# Fitting a minibinder to an ArsR-type helix-turn-helix protein

How do you cover a helical surface where greasy side chains lie beside charged ones? Burying nonpolar groups releases water, but burying an unpaired charge costs energy. That is the problem posed by this target, an HTH arsR-type domain-containing protein. All structures and binding outcomes here are computed, and none has been measured.

Target sequence: MTNIELHQDEASKAAAFLRSLGNEHRLQILCRLASGELNVGELHSTFSLSASAFSQHLAVLREQGLVQCRKEAQTIYYSIKDPDTLRFMQLLKDKFCPELPA

Starting binder: SNEWEIALRAFLIAKERNRGALEKAGGNARKRMRIYMRIARQAARSVALLAGLPPEDDDDEEEEEEEEQ

Modelled complex:
């Protein structure tokens, strides 16, 4: 009944998520989004990264299915896409994200 | 989902392997964050190895961080 089968697709997604937690900039992006969506300009302003470096980190997170974006007028908003990612970040926010507002 | 359980179990195992480092860091928030980042990377490698996935290089951490603190 409790036989959990380890599929490579699920393992690959788990590993990719954990790897993003191990990258400082991608971790901080996820930490900032753990409290709700943010427009991309607000999110970027909290980092000392060039626009292209910042965009590349977002692209990695999007390709892995961890974040999503939506457009409203001329503004782009980002949020955490996967509900399990959101739960993980919310449960461990105080341990991973000590420099963010609680 | 299974991804959540896989990630959480691997993270907790790696966290236990790093219990001494977390204890030594005490309340130092920056050191604790770095140790948790290492825990996450260790957990990712363990998941990949157990599932027979190709080894991943760390995502080019070319950030020039930081000096001594």
């Amino acid at each position: 009944m409790t036989n959990i089968e380890l599929h490579q697709d699920e393992a690959s997604k788990a590993a990719a998520f954990l790897r993003s937690l191990g990258n400082e900039h991608r971790l901080q992006i996820l930490c900032r989004l753990a409290s709700g969506e943010l427009n991309v300009g607000e999110l970027h302003s909290t980092f000392s990264l060039s626009a292209s470096a910042f965009s590349q980190h977002l692209a990695v997170l999007r390709e892995q299915g961890l974040v999503q974006c939506r457009k409203e007028a001329q503004t782009i908003y980002y949020s955490i896409k996967d509900p399990d990612t959101l739960r993980f970040m919310q449960l461990l926010k105080d341990k991973f994200c000590p420099e963010l507002p609680a | 989902s299974n991804e959540w359980e896989i990630a959480l179990r691997a993270f907790l195992i790696a966290k236990e392997r790093n219990r001494g480092a977390l204890e030594k860091a005490g309340g130092n928030a920056r050191k604790r964050m770095r140790i948790y980042m290492r825990i996450a990377r260790q957990a990712a490698r363990s998941v990949a190895l157990l599932a027979g996935l190709p080894p991943e290089d760390d995502d080019d951490e070319e950030e020039e961080e930081e000096e001594e603190q």

The 69-residue minibinder presents two helices followed by an acidic tail. Each design mutates the incumbent, the best binder so far, and its mutations are kept only if it wins. Mutated residues are always the binder's, and the partners they touch are always the target's.

## Design 1

Binder Glu3 rests on target Glu10 and Lys13, and Phe11 on Leu18, Phe88, Leu92 and Phe96. Met33 grazes Glu24, Leu27 and Phe96. How does Glu3Asp/Phe11Lys/Met33Glu affect the predicted favourability of binding?

It falls steeply. No reliable pose emerges, so the new contacts are unknown. Putting lysine's charge in a nonpolar cluster is a plausible cause, though the other mutations may contribute.

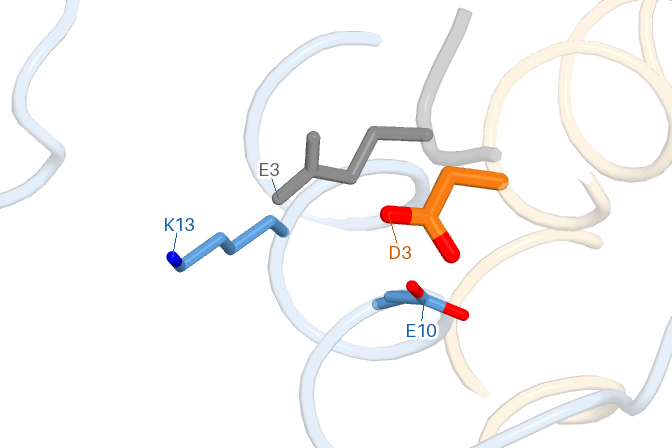
Glu3Asp, overlaid on the earlier pose, near target Glu10 and Lys13, with the old side chain gray, the new orange and target residues blue. The close-ups each come from a single predicted structure, whose polar contacts are dashed; the description keeps to bonds found in a majority of the models.

## Design 2

Binder Glu5 has no lasting partner, and Ala40 sits against target Leu21. Does Glu5Met/Ala40Leu reduce predicted affinity?

Yes, it seems to decrease. Met5 stays unengaged, while Leu40 adds Leu27 and Phe88. However, binder Phe11 loses Leu18 and binder Met37 loses Leu27, suggesting that the larger residue crowds its neighbours.

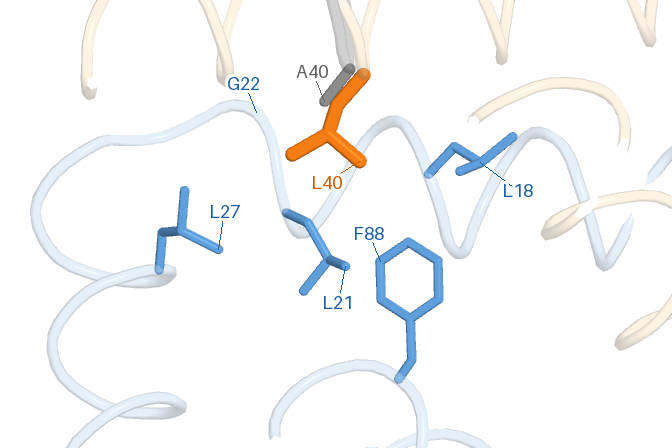
Ala40Leu with target Leu21, Leu27 and Phe88.

## Design 3

Binder Glu3 lies against target Glu10 and Lys13, and Glu64 in the tail has no regular contact. Say we engineer in Glu3Ser/Glu64Asp. Is the prediction gain, loss or no real change?

Gain, and this becomes the incumbent. Ser3 makes a backbone hydrogen bond with Glu10, and Asp64 hydrogen-bonds to His57, although binder Asn2 loses its bond to Glu10. Either new bond may help.

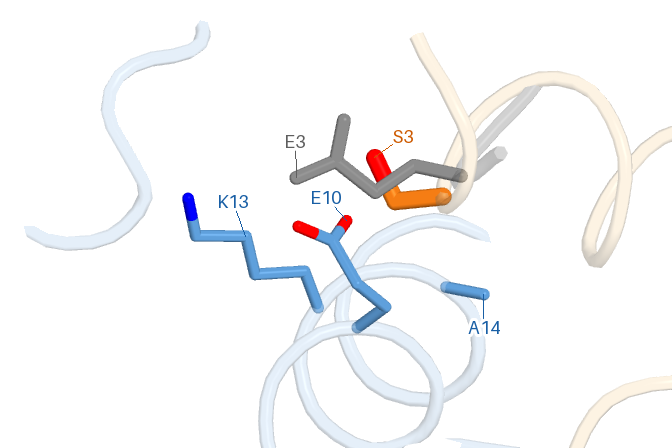
Glu3Ser with target Glu10, Lys13 and Ala14.

## Design 4

Binder Trp4 covers target Asp84, Arg87 and Phe88, while Lys15 touches Phe96. In which direction does Trp4Met/Lys15Glu push modelled binding?

Upward, so both mutations are kept. Met4 settles against Phe17, Asp84 and Thr85, binder Ala7 also reaches Phe17, and Glu15 forms a salt bridge with Lys95. A slimmer side chain may seat the first helix better, and the charge reversal complements the target, but their effects cannot be separated.

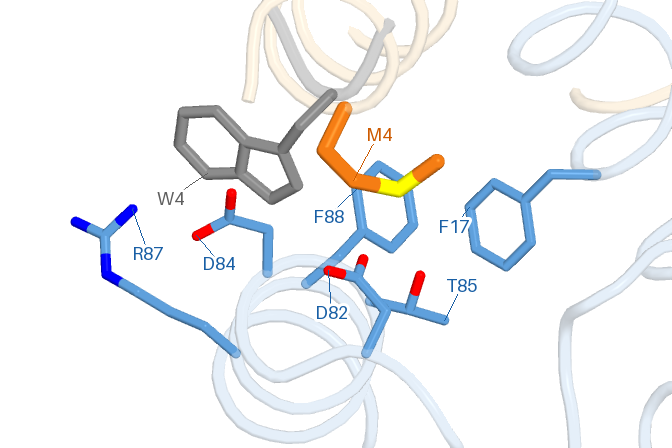
Trp4Met with target Phe17, Asp84, Thr85 and Phe88.

## Design 5

Binder Ser3 touches target Glu10, and Met37 lies along Gly22, Asn23 and Glu24. How would Ser3Glu/Met37Arg change the predicted interaction?

It likely wouldn't. Glu3 adds Lys13 and Ala14 but brings its charge close to Glu10. Arg37 lies on Gly22, Glu24 and Leu27, its long stem perhaps standing in for methionine.

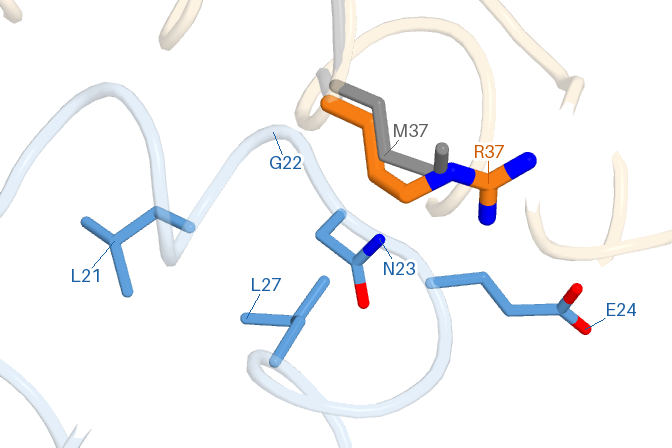
Met37Arg with target Gly22, Glu24 and Leu27.

## Design 6

Binder Leu8 leans on target Phe88, Glu15 pairs with Lys95, and Asp60 has no stable partner. Is Leu8His/Glu15Asn/Asp60Gln a good or bad idea for predicted binding?

A bad one; modelled binding drops. His8 still meets Phe88 and Gln60 brushes Arg26, but neutral Asn15 loses the salt bridge. That loss, or the more polar ring beside Phe88, could be responsible.

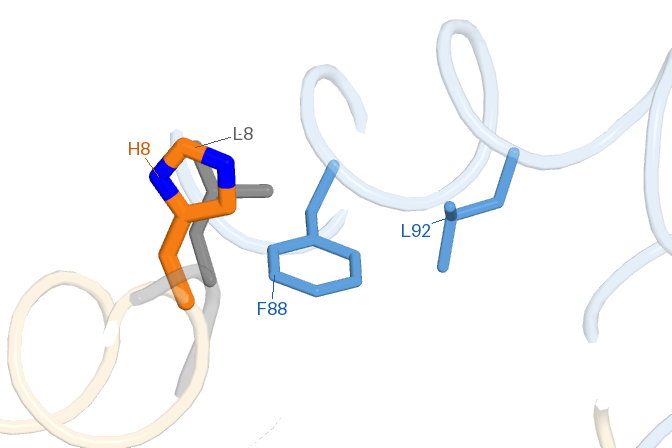
Leu8His with target Phe88 and Leu92.

## Design 7

Binder Glu56 rests on target Arg19, while Glu63 holds no consistent contact. What does Glu56Ala/Glu63Ser do to the computed favourability of binding?

It is essentially unaffected. Ala56 only skims Arg19, and Ser63 stays free. Neither tail charge appears essential.

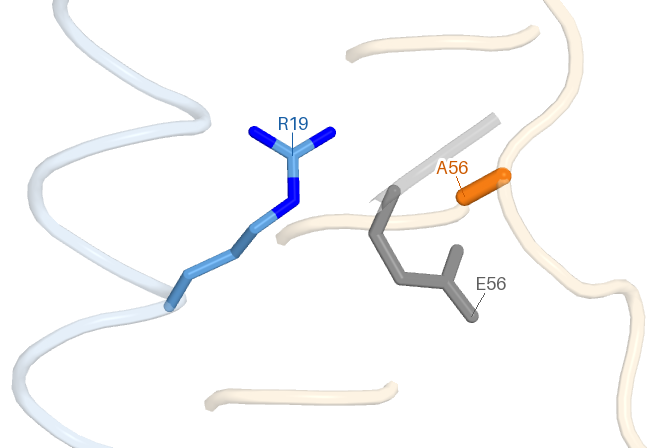
Glu56Ala with target Arg19.

## Design 8

Binder Ala7 nestles among target Ala14, Phe17 and Leu18, and Phe11 meets Leu18, Phe88, Leu92 and Phe96. Does Ala7Thr/Phe11Lys lower predicted affinity?

Yes, sharply. Thr7 trades Ala14 for Phe88, and Lys11 keeps only Phe88 and Leu92. Both designs with Lys11 fare very poorly, consistent with a penalty for burying charge, though threonine's polar branch may also hurt.

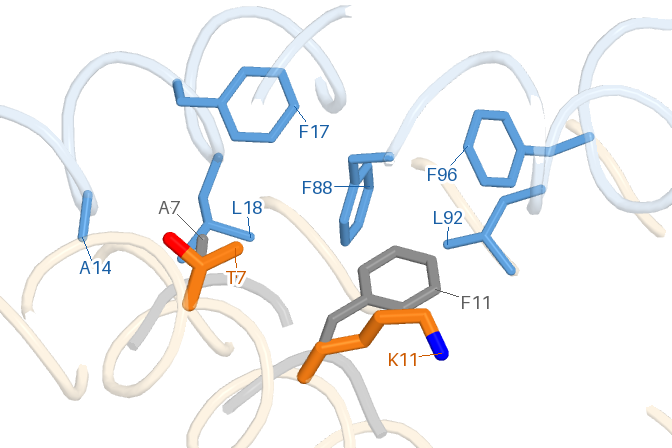
Ala7Thr/Phe11Lys with target Phe17, Leu18, Phe88 and Leu92.

## Design 9

Binder Ser3 contacts target Glu10, and Met37 runs past Gly22, Asn23 and Glu24. Suppose we introduce Ser3Gln/Met37Glu. Should we expect gain, loss or little change?

A predicted loss. Gln3 touches Lys13 instead of Glu10. Glu37 keeps methionine's partners but puts a negative charge next to Glu24. Repulsion there would fit the earlier tolerance of arginine, although Gln3 is not ruled out.

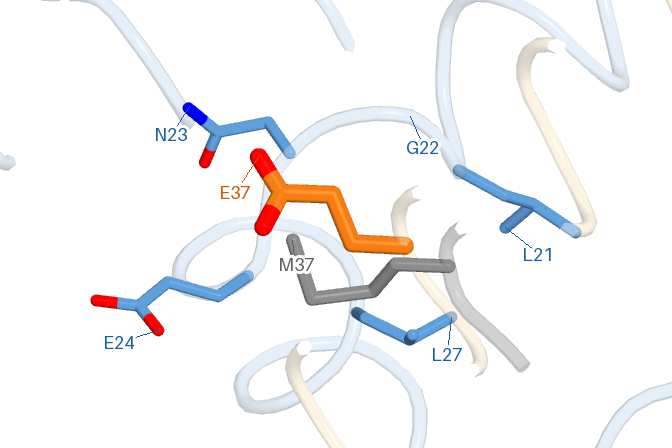
Met37Glu with target Gly22, Asn23 and Glu24.

## Design 10

Binder Leu8 touches target Phe88, Phe11 spans Leu18, Phe88, Leu92 and Phe96, and Glu63 is unengaged. Which way does Leu8Met/Phe11Met/Glu63Ser move predicted binding?

Upward, and all three mutations carry forward. Met8 keeps Phe88, Met11 holds only Leu18, and Ser63 stays free. Elsewhere, binder Ala7 gains Phe88, and binder Arg32 meets Phe96 and hydrogen-bonds to the backbone of Lys95. Flexible methionines may let the helices settle while keeping the patch nonpolar.

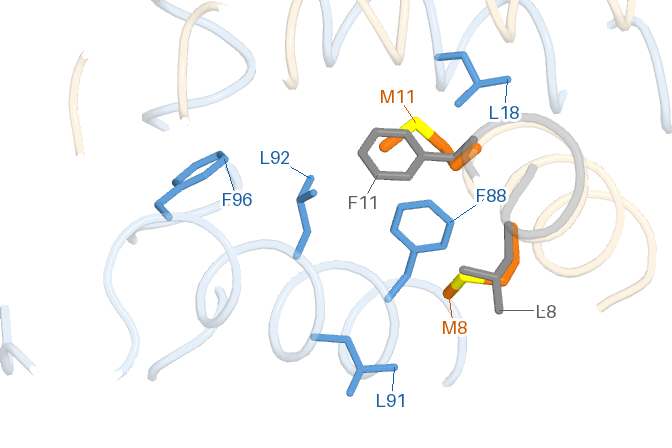
Phe11Met/Leu8Met with target Leu18, Phe88, Leu92 and Phe96.

## Design 11

Binder Ser3 makes a backbone hydrogen bond with target Glu10 and touches Lys13 and Ala14. Glu61 is free, and Asp64 now just brushes His57. How would Ser3Arg/Glu61Phe/Asp64Gln alter the modelled interaction?

Hardly at all in strength, though the pose shifts. Arg3 keeps the backbone bond and adds others to the backbone of target Gln64 and Gly65. Phe61 finds Ala53, Gln56, His57 and Val60, while binder Gln64 is unengaged. Ordering a flexible tail may cost what the new contacts earn.

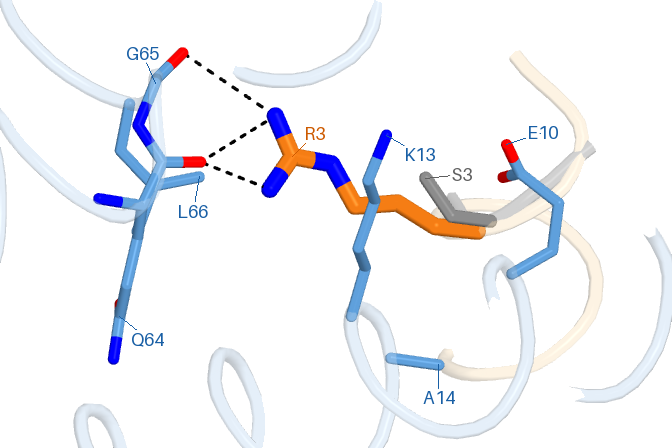
Ser3Arg with target Glu10, Lys13, Gln64 and Gly65.

## Design 12

Binder Met33 lies on target Glu24, Leu27 and Phe96, and Asp64 grazes His57. Is Met33Tyr/Asp64Gln a good or bad idea?

Neither; predicted binding holds steady. Tyr33 keeps Leu27 and Phe96 and hydrogen-bonds to the backbone of Glu24 and Gln28, perhaps just replacing water. Binder Gln64 leaves His57, so that contact looks dispensable.

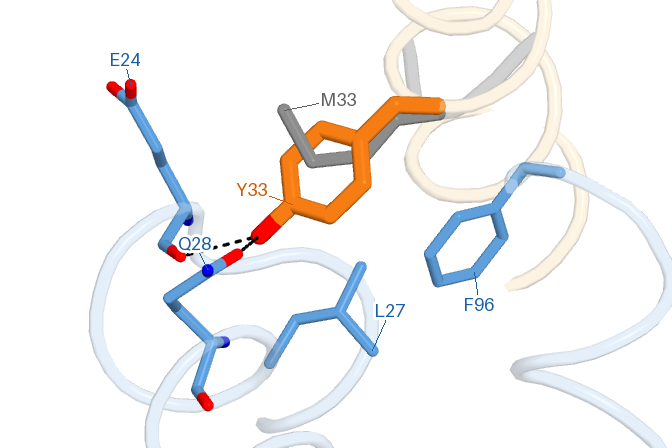
Met33Tyr with target Glu24, Leu27, Gln28 and Phe96.

## Design 13

Binder Met33 touches target Glu24, Leu27 and Phe96, while Ala44 fits against Ala15 and Leu18. How is predicted binding affected by Met33Leu/Ala44Tyr?

It becomes much less favourable. Leu33 swaps Phe96 for Gln28, Tyr44 swaps Leu18 for Arg19, and binder Leu53 loses Gln8 and Ala11. Since position 33 tolerates tyrosine, the likelier culprit is the large ring in Ala44's narrow space.

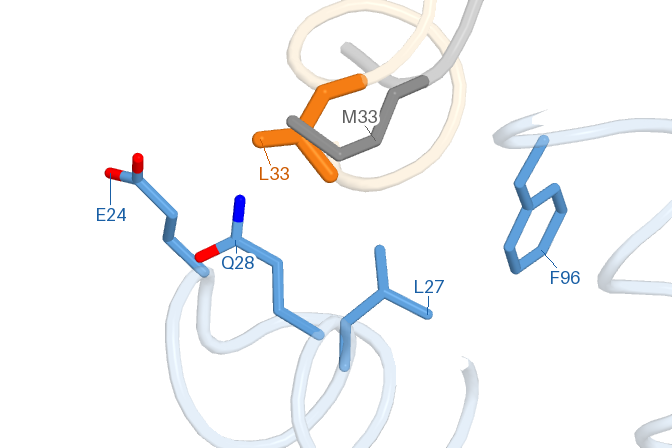
Met33Leu with target Glu24, Leu27, Gln28 and Phe96.

## Design 14

Binder Ala7 sits among target Phe17, Leu18 and Phe88, and Ala40 faces Leu21. Does Ala7Val/Ala40Gln reduce computed affinity?

Yes, greatly. Val7 adds Ala14 and Gln40 still meets Leu21, but the pose shifts. Binder Ser1 loses its hydrogen bond with Asp84, as does binder Arg32 with Lys95. Both positions probably lack room for growth.

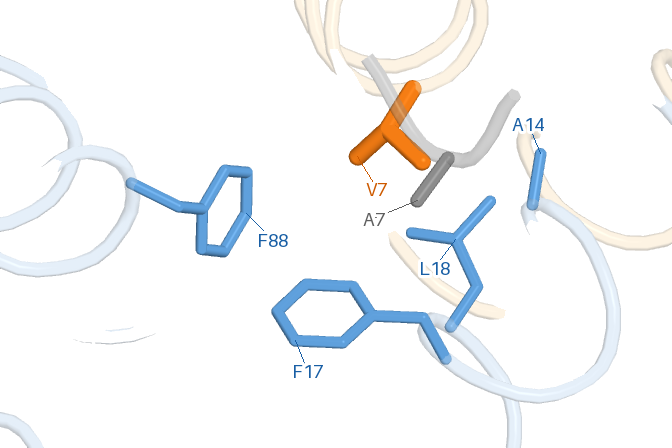
Ala7Val with target Ala14, Phe17, Leu18 and Phe88.

## Design 15

Binder Met33 contacts target Glu24, Leu27 and Phe96, and Asp60 skims Arg26. Say we build Met33Tyr/Asp60Asn. Is gain, loss or no real change predicted?

No real change. Tyr33 repeats its earlier contacts, and Asn60 has no lasting partner. Tyrosine again looks like a workable substitute, and the tail contact seems unimportant.

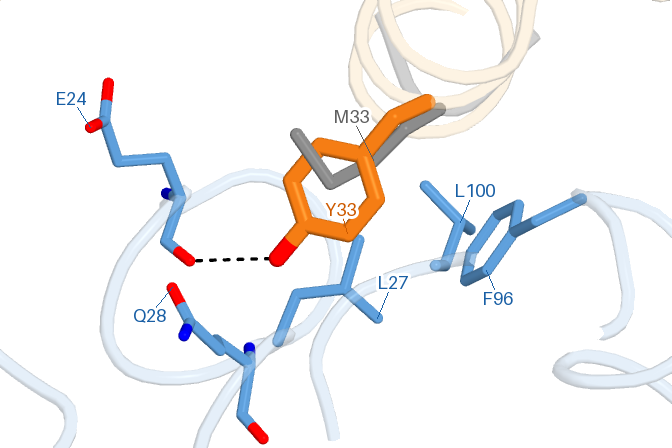
Met33Tyr with target Glu24, Leu27, Gln28 and Phe96.

## Design 16

Binder Asn2 rests on target Glu10, Glu15 pairs with Lys95, and Gly52 brushes Gln8. Where does Asn2Glu/Glu15Met/Gly52Thr push predicted binding?

Far downward. Glu2 hydrogen-bonds to His7 but sits against acidic Glu10, Met15 scarcely reaches Lys95, and Thr52 is unengaged. Binder Arg32 also loses its bond to Lys95. The broken salt bridge is a likely contributor, and replacing glycine may strain the loop after the second helix.

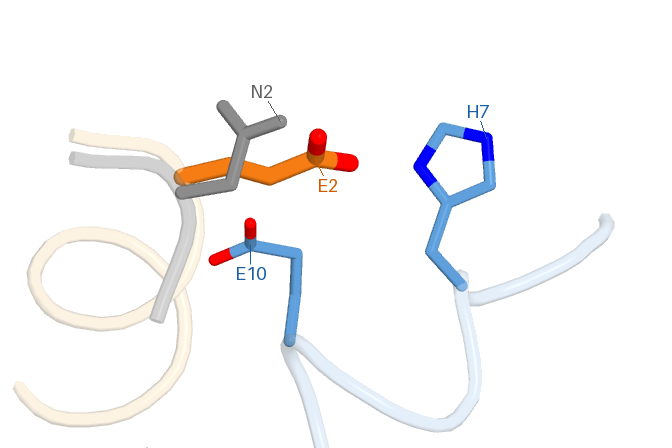
Asn2Glu with target His7 and Glu10.

## Design 17

Binder Arg9 touches target Ile4, while Arg32 lies on Phe96 and hydrogen-bonds to the backbone of Lys95. How would Arg9Lys/Arg32Tyr change the predicted interaction?

It would weaken it substantially. Lys9 loses Ile4, and Tyr32 touches Lys95 and Phe96 without the hydrogen bond. Binder Glu15 and Tyr36 both lose Lys95 too, suggesting that Arg32 helps organise this corner, though Lys9 may share the blame.

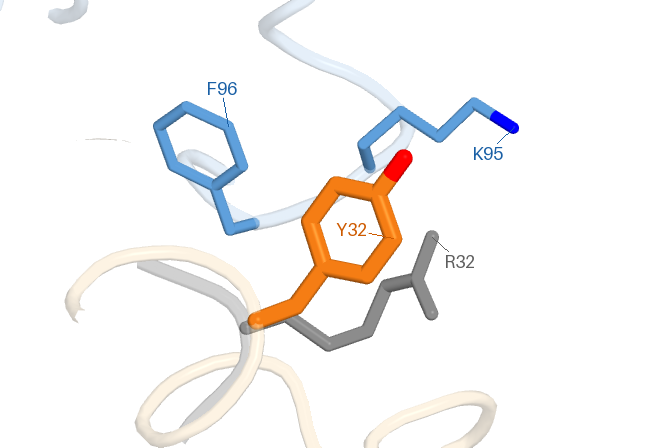
Arg32Tyr with target Lys95 and Phe96.

## Design 18

Binder Ile6 meets target Leu6, Glu10 and Ala14, Tyr36 covers Leu92, Lys95 and Phe96, and Ala40 faces Leu21. Is Ile6Met/Tyr36Ile/Ala40Phe a good or bad idea?

A bad one; predicted binding drops, and the pose shifts. Met6 meets His7, Glu10 and Ala11, Ile36 keeps only Phe96, and Phe40 spreads over Leu18, Leu21, Gly22 and Leu27. Binder Arg32 loses Lys95 and Phe96. Crowding would fit every enlargement tried at position 40, though none is tested alone.

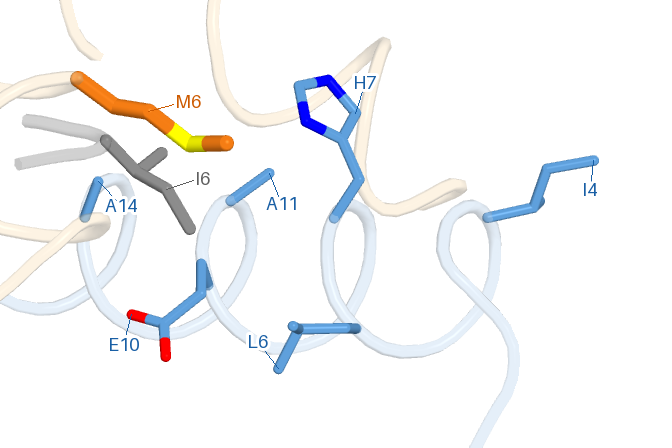
Ile6Met with target Leu6, His7, Glu10 and Ala11.

## What the target wants

The best binder is design 10, carrying Glu3Ser/Trp4Met/Leu8Met/Phe11Met/Lys15Glu/Glu63Ser/Glu64Asp. It is predicted to bind far better than the start, with a confidently modelled interface.

Final binder: SNSMEIAMRAMLIAEERNRGALEKAGGNARKRMRIYMRIARQAARSVALLAGLPPEDDDDEESDEEEEQ

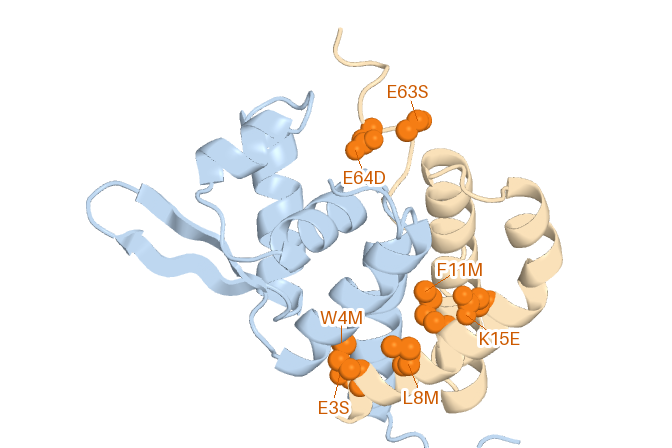
The final complex, with the target pale blue, the binder pale orange and side chains that differ from the start as orange spheres.

The predictions favour a snug nonpolar centre, though mutations always come in groups, so each preference is an inference. Flexible methionines at binder positions 4, 8 and 11 suit target Phe17, Leu18 and Phe88. Alanines at binder positions 7, 40 and 44 let the helices approach target Ala15, Leu18 and Leu21 closely.

At the edge, the predictions favour binder Glu15, Arg32 and Tyr36 around target Lys95 and Phe96, supplying a negative charge, a hydrogen-bond donor and an aromatic face. Binder position 33 accepts methionine or tyrosine, and position 37 methionine or arginine. Serine serves at position 3, while the tail's contacts seem to matter little.

They disfavour enlarging the three alanines, putting lysine at binder position 11, placing an acid at position 37 beside target Glu24, and breaking the polar links to target Lys95.